# Mutating a nanobody against a cyanobacterial FHA domain

The target is an FHA domain-containing protein from Cyanophyceae, possibly a single domain of it: MSQPTQPDSVTQLQAHQPRLVHVRTGTVVQIPRHQNVLLMGKPNDHLPPDINVAVFPDADVVSRIHARLVVQDAQLAIEDMGSTNGTYVNGQRLRPGERCSLQVGDWIALGKEDKVTFLLQQE

The starting binder is a nanobody (VHH) of 116 residues: QVQLVESGGGLVRTGGSLRLSCAASGSIDRLSLIKWYRQAPGLQREWIATIVHKRLKTYASSVEGRFTGSRENEETVYLYLNNLEPEDTAVYYCEVLLTSTGQSYWGQGTQVTVSS

A model of the two together, with the target as the first chain:
């Protein structure tokens, strides 16, 4: 509809880009600004993940096609993609079809027992 | 810069309990990860816990249900070791990881010895 009126630099977004930190290891996963949807999961023949969680310990609890991050205008949300063990935001399991908005400080667990958990931070 | 000192280790019998402390010389901000590790003689260092805050803590399967971490304030973190077994014998280390920079600070370790 209407285009943004601001220049291509959004001051706070340039200085404070969102990122995920894998809680157990401290590994930082960058969230690219130009990509609207990022699939989270493990390698498979159908929908390769943008965020490959097979590299993290205890990834057995994560489905191959587990969740997706929706990135739009510096807003971040997450949806479960029909995972076996669920997707949790701040300890609460997402309902089927729920798109949950994320804010800095929220944490996302893929699967049970918080074994694969990411903390949302700003750079 | 942050300097860390672990304490609270010692000799304890099987089934006993200990409380380890990690004391910082500076503030440990809320964006830091507090990580606990242990290293038994002849083995690689093992991650055992990461403490972010009251509601976000994660543990290795080998210690889950027996060990509990807490973050009391910006300078002191505890690790409560319960139902200790001889295989828990190790030097225990804390690490503060500043996720903004990737910089880590480590303590020198505290010895825990569990006798049968």
């Amino acid at each position: 509809m209407s285009q943004p009126t601001q220049p291509d630099s959004v001051t706070q977004l340039q200085a404070h880009q969102p990122r995920l930190v894998h809680v157990r290891t401290g590994t930082v996963v960058q969230i690219p600004r130009h990509q609207n949807v990022l699939l989270m999961g493990k390698p498979n023949d159908h929908l390769p993940p943008d965020i490959n969680v097979a590299v993290f310990p205890d990834a057995d609890v994560v489905s191959r096609i587990h969740a997706r991050l929706v990135v739009q205008d510096a807003q971040l949300a997450i949806e479960d993609m029909g995972s076996t063990n669920g997707t949790y935001v701040n300890g609460q399991r997402l309902r089927p079809g729920e798109r949950c908005s994320l804010q800095v400080g929220d944490w996302i667990a893929l699967g049970k027992e918080d074994k694969v958990t990411f903390l949302l931070q700003q750079e | 810069q942050v300097q860390l000192v672990e304490s609270g280790g010692g000799l304890v019998r099987t089934g006993g309990s200990l409380r380890l402390s990690c004391a910082a010389s500076g503030s440990i901000d809320r964006l830091s990860l507090i990580k606990w590790y242990r290293q038994a003689p002849g083995l690689q260092r093992e991650w055992i816990a990461t403490i972010v805050h009251k509601r976000l803590k994660t543990y290795a399967s080998s210690v889950e249900g027996r060990f509990t971490g807490s973050r009391e304030n910006e300078e002191t973190v505890y690790l409560y070791l319960n139902n200790l077994e001889p295989e828990d014998t190790a030097v225990y280390y804390c690490e503060v990881l500043l996720t903004s920079t990737g910089q880590s600070y480590w303590g020198q370790g505290t010895q825990v010895t569990v006798s049968s």

Numbering runs sequentially along each chain and follows no antibody scheme. All structures and binding effects here are computed predictions, not experimental measurements.

The site combines strands and loops. One part runs from target Arg19 to Gly26 and includes the hydrophobic Val21 and Val23. Another offers target Trp107 and Leu119, along with the polar Asn90 and Gln121.

In the starting model, the binder's CDR2 loop sets His53, Arg55 and Leu56 against target Trp107. Binder Lys35, Trp47, Thr50 and Thr58 meet the target loop from Val23 to Thr25. In CDR3, binder Leu97 lies on target Gly26, and binder Thr99 reaches target Arg19, Val21 and Gln121. Each variant is compared with its parent sequence, the best design up to that point.

## Val52→Leu and Leu56→Met

What happens when two hydrophobic side chains in the binder's CDR2 grow longer?

Result: Val52→Leu with Leu56→Met brings a large predicted loss. In the parent sequence, Val52 grazes target Val23 and Leu119, while Leu56 rests against both and against target Trp107. The variant cannot be placed reliably on the target. Crowding is plausible, but neither mutation can be blamed individually.

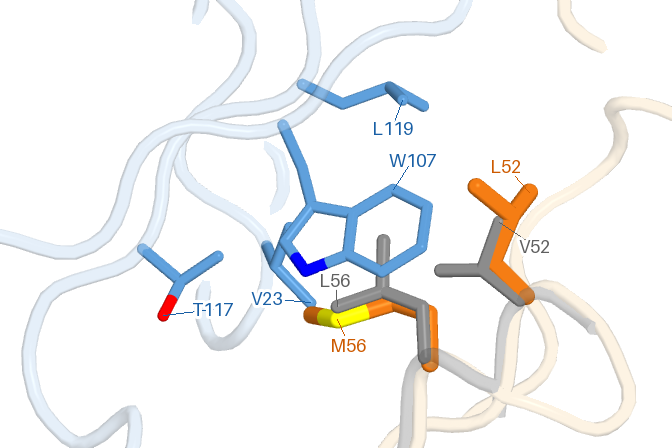
Val52→Leu and Leu56→Met overlaid on the parent's pose, with old side chains gray, new ones orange, and target Val23, Trp107, Thr117 and Leu119 blue. In every panel, a dashed line is a polar contact in that particular model; the discussion ignores those that don't recur across predictions.

## Ser100→Arg

How does a long, positive side chain fare in place of a small polar one in CDR3?

Result: Predicted affinity is higher with Ser100→Arg, which enters the parent sequence. Serine and arginine each make only glancing contact with target Arg19, so the contacts do not explain the improvement.

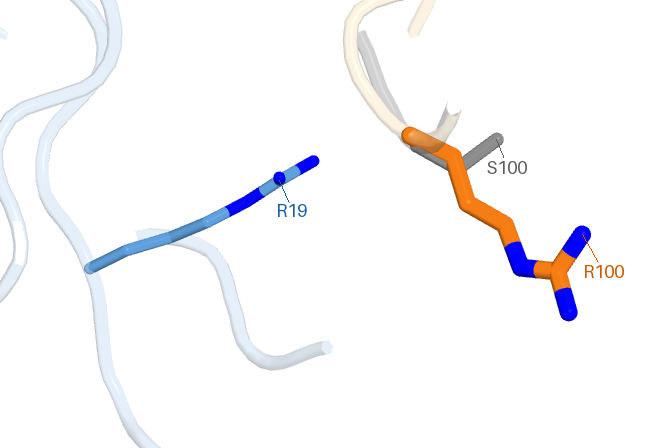
Binder Ser100→Arg beside target Arg19.

## Leu98→Asp

What if a nearby CDR3 leucine becomes a short, acidic residue?

Result: Leu98→Asp is predicted to diminish binding sharply and is dropped. Neither residue touches the target consistently, so the cause may lie within the nanobody. Leucine could help shape the loop between binder Leu97 and Thr99, which both meet the target.

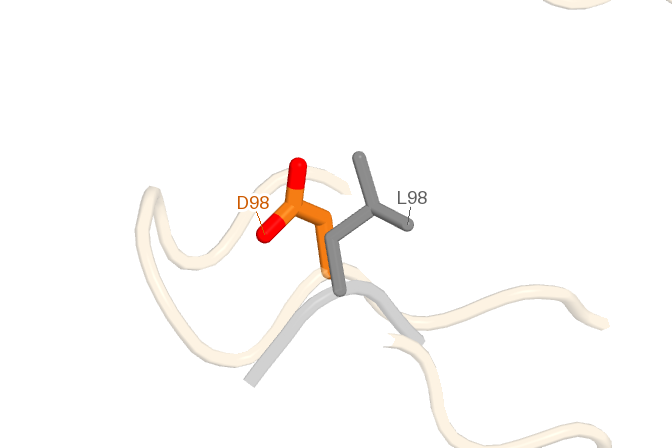
Binder Leu98→Asp, with no target residue near enough to draw.

## Thr99→Val

Valine is shaped like threonine but has a methyl in place of the hydroxyl. What does that exchange do in CDR3?

Result: Predicted affinity is far lower with Thr99→Val. The parent's threonine lies against target Val21, makes a backbone hydrogen bond with target Arg19 and hydrogen-bonds to target Gln121. The variant has no dependable pose to inspect, but the similar shapes suggest that the hydroxyl matters.

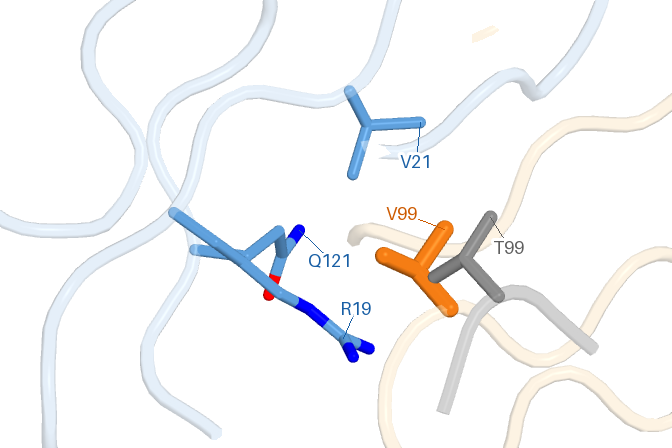
Binder Thr99→Val with target Arg19, Val21 and Gln121.

## Thr58→Val

And what does the same exchange do in CDR2?

Result: Thr58→Val gives a predicted gain and joins Arg100 in the parent sequence. Just before this mutation, Thr58 only brushes target Val23 and Asp114. Valine settles against Val23, and binder Thr50 gains a hydrogen bond to that residue's backbone. A nonpolar side chain probably suits this hydrophobic neighbor better. The same substitution can thus have opposite effects in different surroundings.

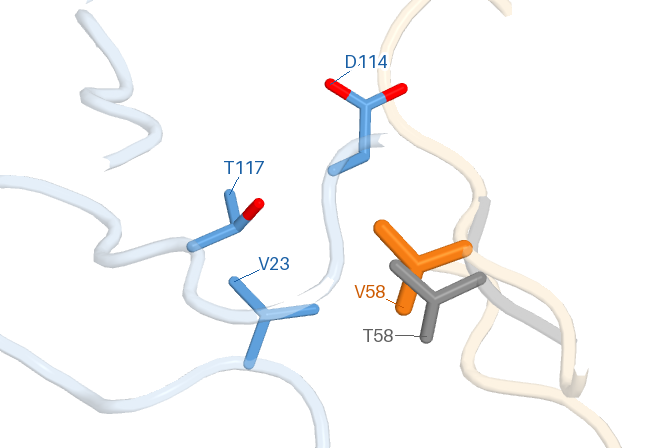
Binder Thr58→Val with target Val23, Asp114 and Thr117.

## Thr50→Asn

Suppose another CDR2 threonine stays polar but changes shape. What follows?

Result: A large predicted loss follows Thr50→Asn. Threonine both presses against target Val23 and hydrogen-bonds to its backbone, whereas the variant's placement is uncertain. Asparagine can form hydrogen bonds too, but it reaches farther and lacks the methyl group, so it may be unable to do both jobs.

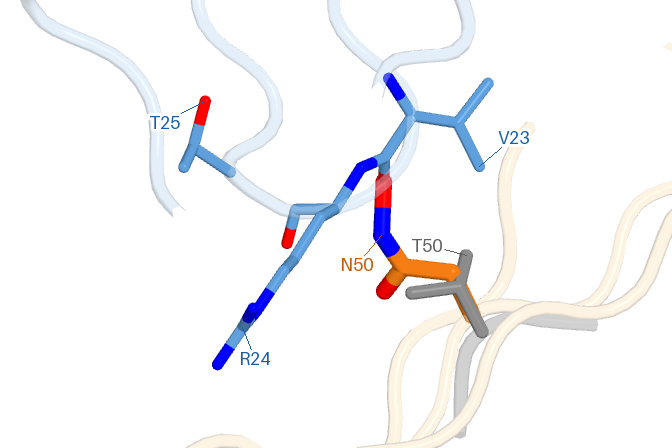
Binder Thr50→Asn with target Val23, Arg24 and Thr25.

## Lys54→Glu

What does reversing a charge in CDR2 do?

Result: Lys54→Glu leaves predicted affinity essentially unchanged, and the parent sequence keeps lysine. Neither side chain has a lasting contact with the target, which fits a tolerant position even though the binder residues on either side are at the interface.

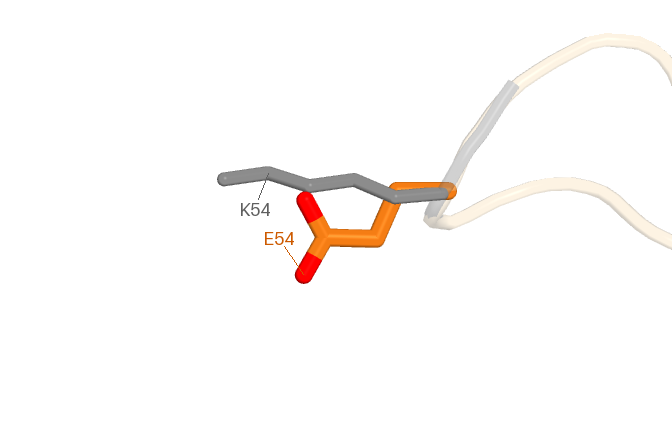
Binder Lys54→Glu, with no target residue within drawing range.

## Thr99→Trp

How does the largest aromatic side chain behave at this CDR3 position?

Result: Thr99→Trp is predicted to diminish binding greatly. Tryptophan keeps the backbone hydrogen bond with target Arg19 and leans on target Gln121 and Gln122, while binder Val58 picks up target Asp114. However, the hydrogen bond to Gln121 and the contact with target Val21 disappear. The added surface apparently cannot replace threonine's particular fit.

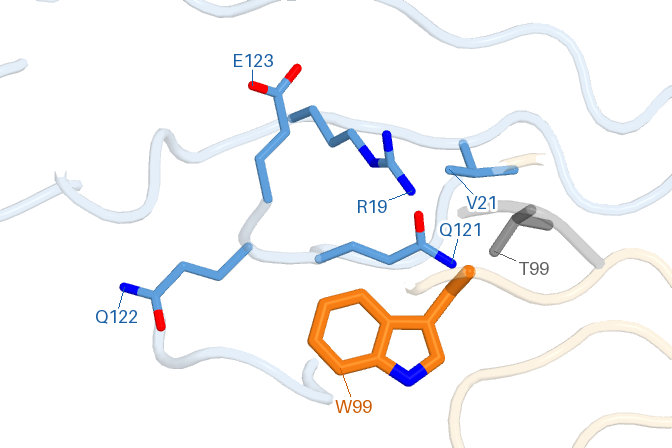
Binder Thr99→Trp with target Arg19, Val21, Gln121, Gln122 and Glu123.

## Leu31→Phe

What changes when a CDR1 leucine becomes aromatic?

Result: Predicted affinity is about level with Leu31→Phe, so leucine stays. In the current parent, Leu31 only skims target Gln121. Phenylalanine lies against target Val104 and Gln121 and makes a backbone hydrogen bond with the latter. A fuller set of contacts evidently need not mean a better design.

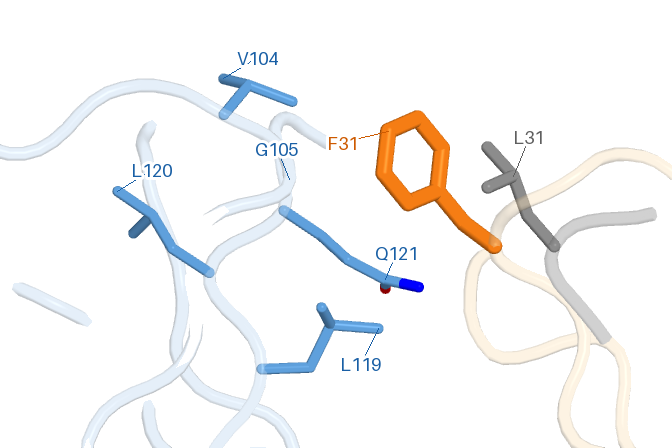
Binder Leu31→Phe with target Val104, Gly105, Leu119 and Gln121.

## Arg55→Tyr and Leu56→Trp

What comes of placing two aromatic CDR2 residues near the target's tryptophan?

Result: Together, Arg55→Tyr and Leu56→Trp make predicted affinity much lower. Both original residues rest on target Trp107, and Leu56 also meets target Leu119. No trustworthy pose emerges for the variant. The rings may be too bulky here, although their separate effects are unknown.

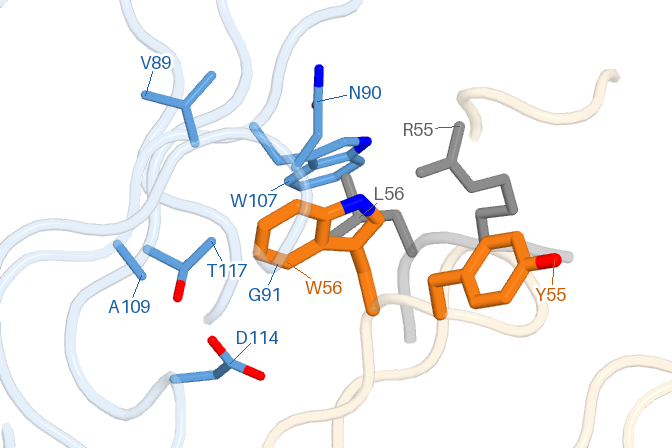
Binder Arg55→Tyr and Leu56→Trp amid target residues including Asn90, Trp107, Asp114 and Thr117.

## Arg30→Ser and Lys54→Glu

What if the CDR2 charge reversal is paired with removing a positive charge from CDR1?

Result: Arg30→Ser with Lys54→Glu is predicted to boost binding, and both are carried forward. Neither position holds a steady contact with the target, before or after. Elsewhere, binder Leu31 now nestles against target Gly105 and Leu119, and binder Thr99 adds close contact with target Gln121.

Because Lys54→Glu alone is neutral in the same parent, Arg30→Ser seems to be needed, either by itself or in combination. It may let CDR1 settle differently, or the reduced positive charge may help.

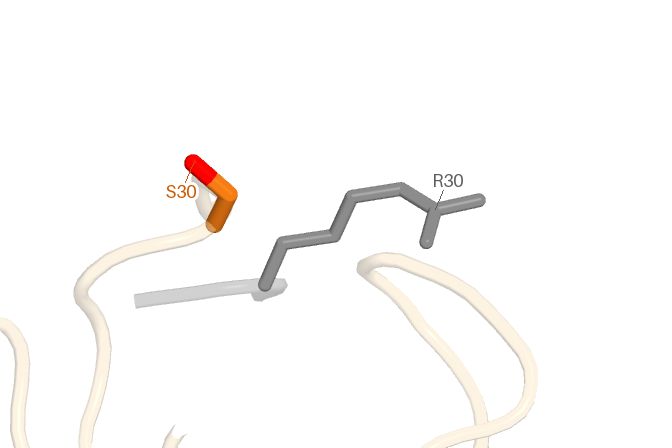
Binder Arg30→Ser, with no target residue close enough to show.

## Thr99→Val in the updated parent sequence

With Thr99 now resting against target Gln121, how does valine compare?

Result: Thr99→Val again produces a large predicted loss. Valine preserves the backbone hydrogen bond with target Arg19 and the packing against target Val21 and Gln121, but loses the hydrogen bond to Gln121. Binder Leu31 also leaves target Gly105 and Leu119, and binder Arg100 loses a contact it now has with Gln121. Every replacement tried here lacks the hydroxyl, which suggests that it anchors this part of the interface.

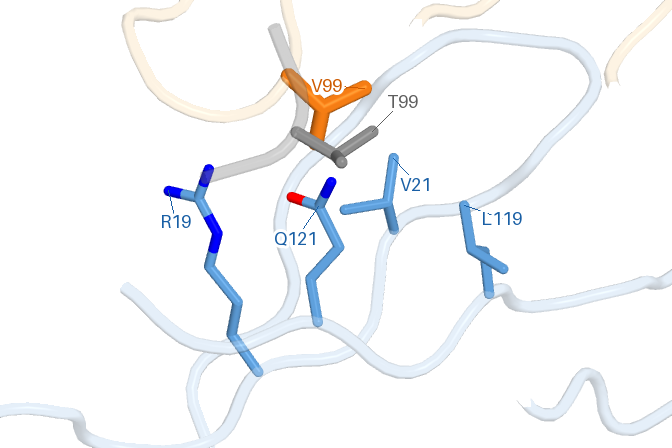
Binder Thr99→Val with target Arg19, Val21, Leu119 and Gln121.

## His53→Phe

What is the effect of trading a polar ring in CDR2 for a nonpolar one?

Result: Predicted affinity is lower with His53→Phe. Phenylalanine keeps histidine's contact with target Trp107 and adds target Leu119. Binder Leu56 also reaches Leu119, and binder Leu31 gains a backbone hydrogen bond with target Gln121, while binder Arg100 parts from Gln121. These mixed changes do not readily explain the outcome, though histidine's smaller size or polarity may matter.

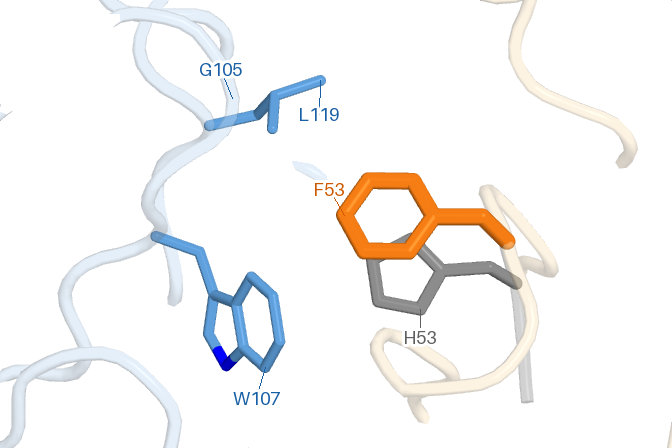
Binder His53→Phe with target Gly105, Trp107 and Leu119.

## Asp29→Ser and Leu56→Ile

How does the binder respond when CDR1 gives up a negative charge and a CDR2 leucine becomes its isomer?

Result: Asp29→Ser with Leu56→Ile is predicted to diminish binding severely. Serine loses aspartate's faint contact with target Gln121. Isoleucine stays on target Trp107 and adds target Val23, but binder Leu33 loses Val23, and binder Leu31 loses target Gly105 and Leu119. CDR1 seems to be displaced, and either mutation could be responsible.

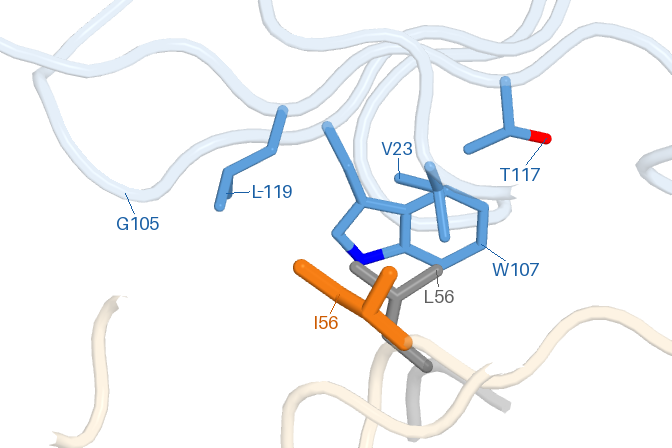
Binder Leu56→Ile with target Val23, Gly105, Trp107, Thr117 and Leu119.

## Arg100→Lys

Both side chains are positive, so how does lysine compare with arginine in CDR3?

Result: Arg100→Lys carries a predicted loss. Arginine lies along target Gln121, whereas lysine merely grazes target Arg19. Binder Leu31 loses target Leu119, and a new salt bridge between binder Glu64 and target Lys115 does not make up the difference. Since arginine outperforms both serine and lysine, its reach or flat guanidinium group may matter beyond charge alone.

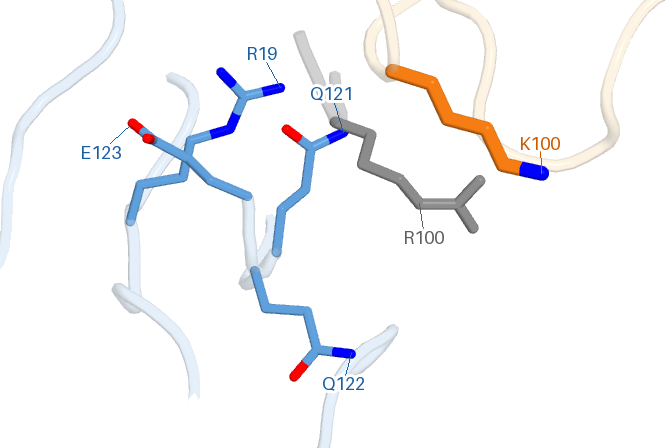
Binder Arg100→Lys with target Arg19, Gln121, Gln122 and Glu123.

## His53→Ile and Leu97→Met

What happens with a branched aliphatic residue in CDR2 and a more flexible one in CDR3?

Result: His53→Ile and Leu97→Met leave predicted affinity far lower. The new residues still meet target Trp107 and Gly26, respectively. Yet binder Thr99 loses target Val21, and binder Arg100 loses target Gln121. This suggests a shift in CDR3, which cannot be assigned to either mutation alone.

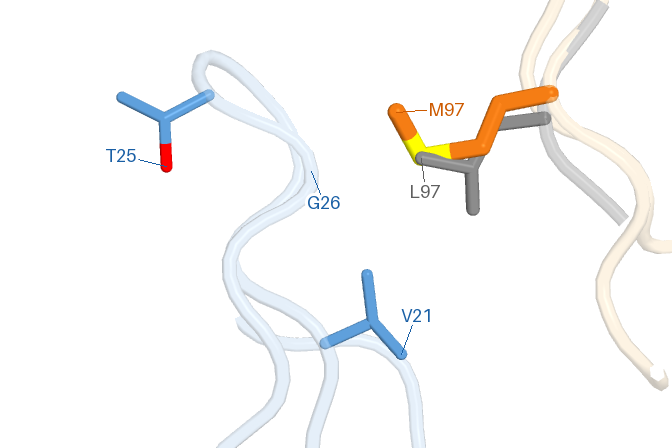
Binder Leu97→Met with target Val21, Thr25 and Gly26.

## The design with Arg30→Ser, Lys54→Glu, Thr58→Val and Ser100→Arg

The best design overall carries these four mutations: QVQLVESGGGLVRTGGSLRLSCAASGSIDSLSLIKWYRQAPGLQREWIATIVHERLKVYASSVEGRFTGSRENEETVYLYLNNLEPEDTAVYYCEVLLTRTGQSYWGQGTQVTVSS

Its predicted affinity is far higher than that of the starting nanobody, and its interface is modeled with confidence.

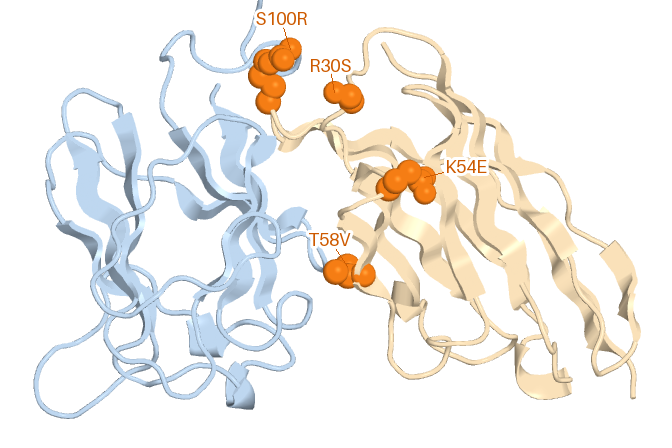
The final complex, with the target pale blue, the binder pale orange and the side chains that differ from the start as orange spheres.

## What does this target want from a binder?

Around target Val23, the predictions favor compact nonpolar contacts combined with hydrogen bonds to the target backbone. Binder Leu33 and Val58 supply the former, Lys35 supplies the latter, and Thr50 does both. Nearby, the binder's framework Trp47 covers target Arg24, and binder Leu97 covers target Gly26.

At target Trp107, they favor the binder's original His53, Arg55 and Leu56, with Arg55 also hydrogen-bonding to the backbone of target Asn90. At target Gln121, they favor the small, hydroxyl-bearing binder Thr99, followed by Arg100. Binder Leu31 adds hydrophobic contact with target Gly105 and Leu119, apparently helped by the binder's Ser30 and Glu54 combination.

The predictions argue against removing the hydroxyl of binder Thr99, putting asparagine at position 50, making position 98 acidic, or swapping Arg100 for lysine. Variants with a nonpolar residue at binder position 53 or a replacement for Leu56 also fare poorly, though most carry a second mutation. Overall, the models favor a close fit that preserves the existing hydrogen bonds over added bulk.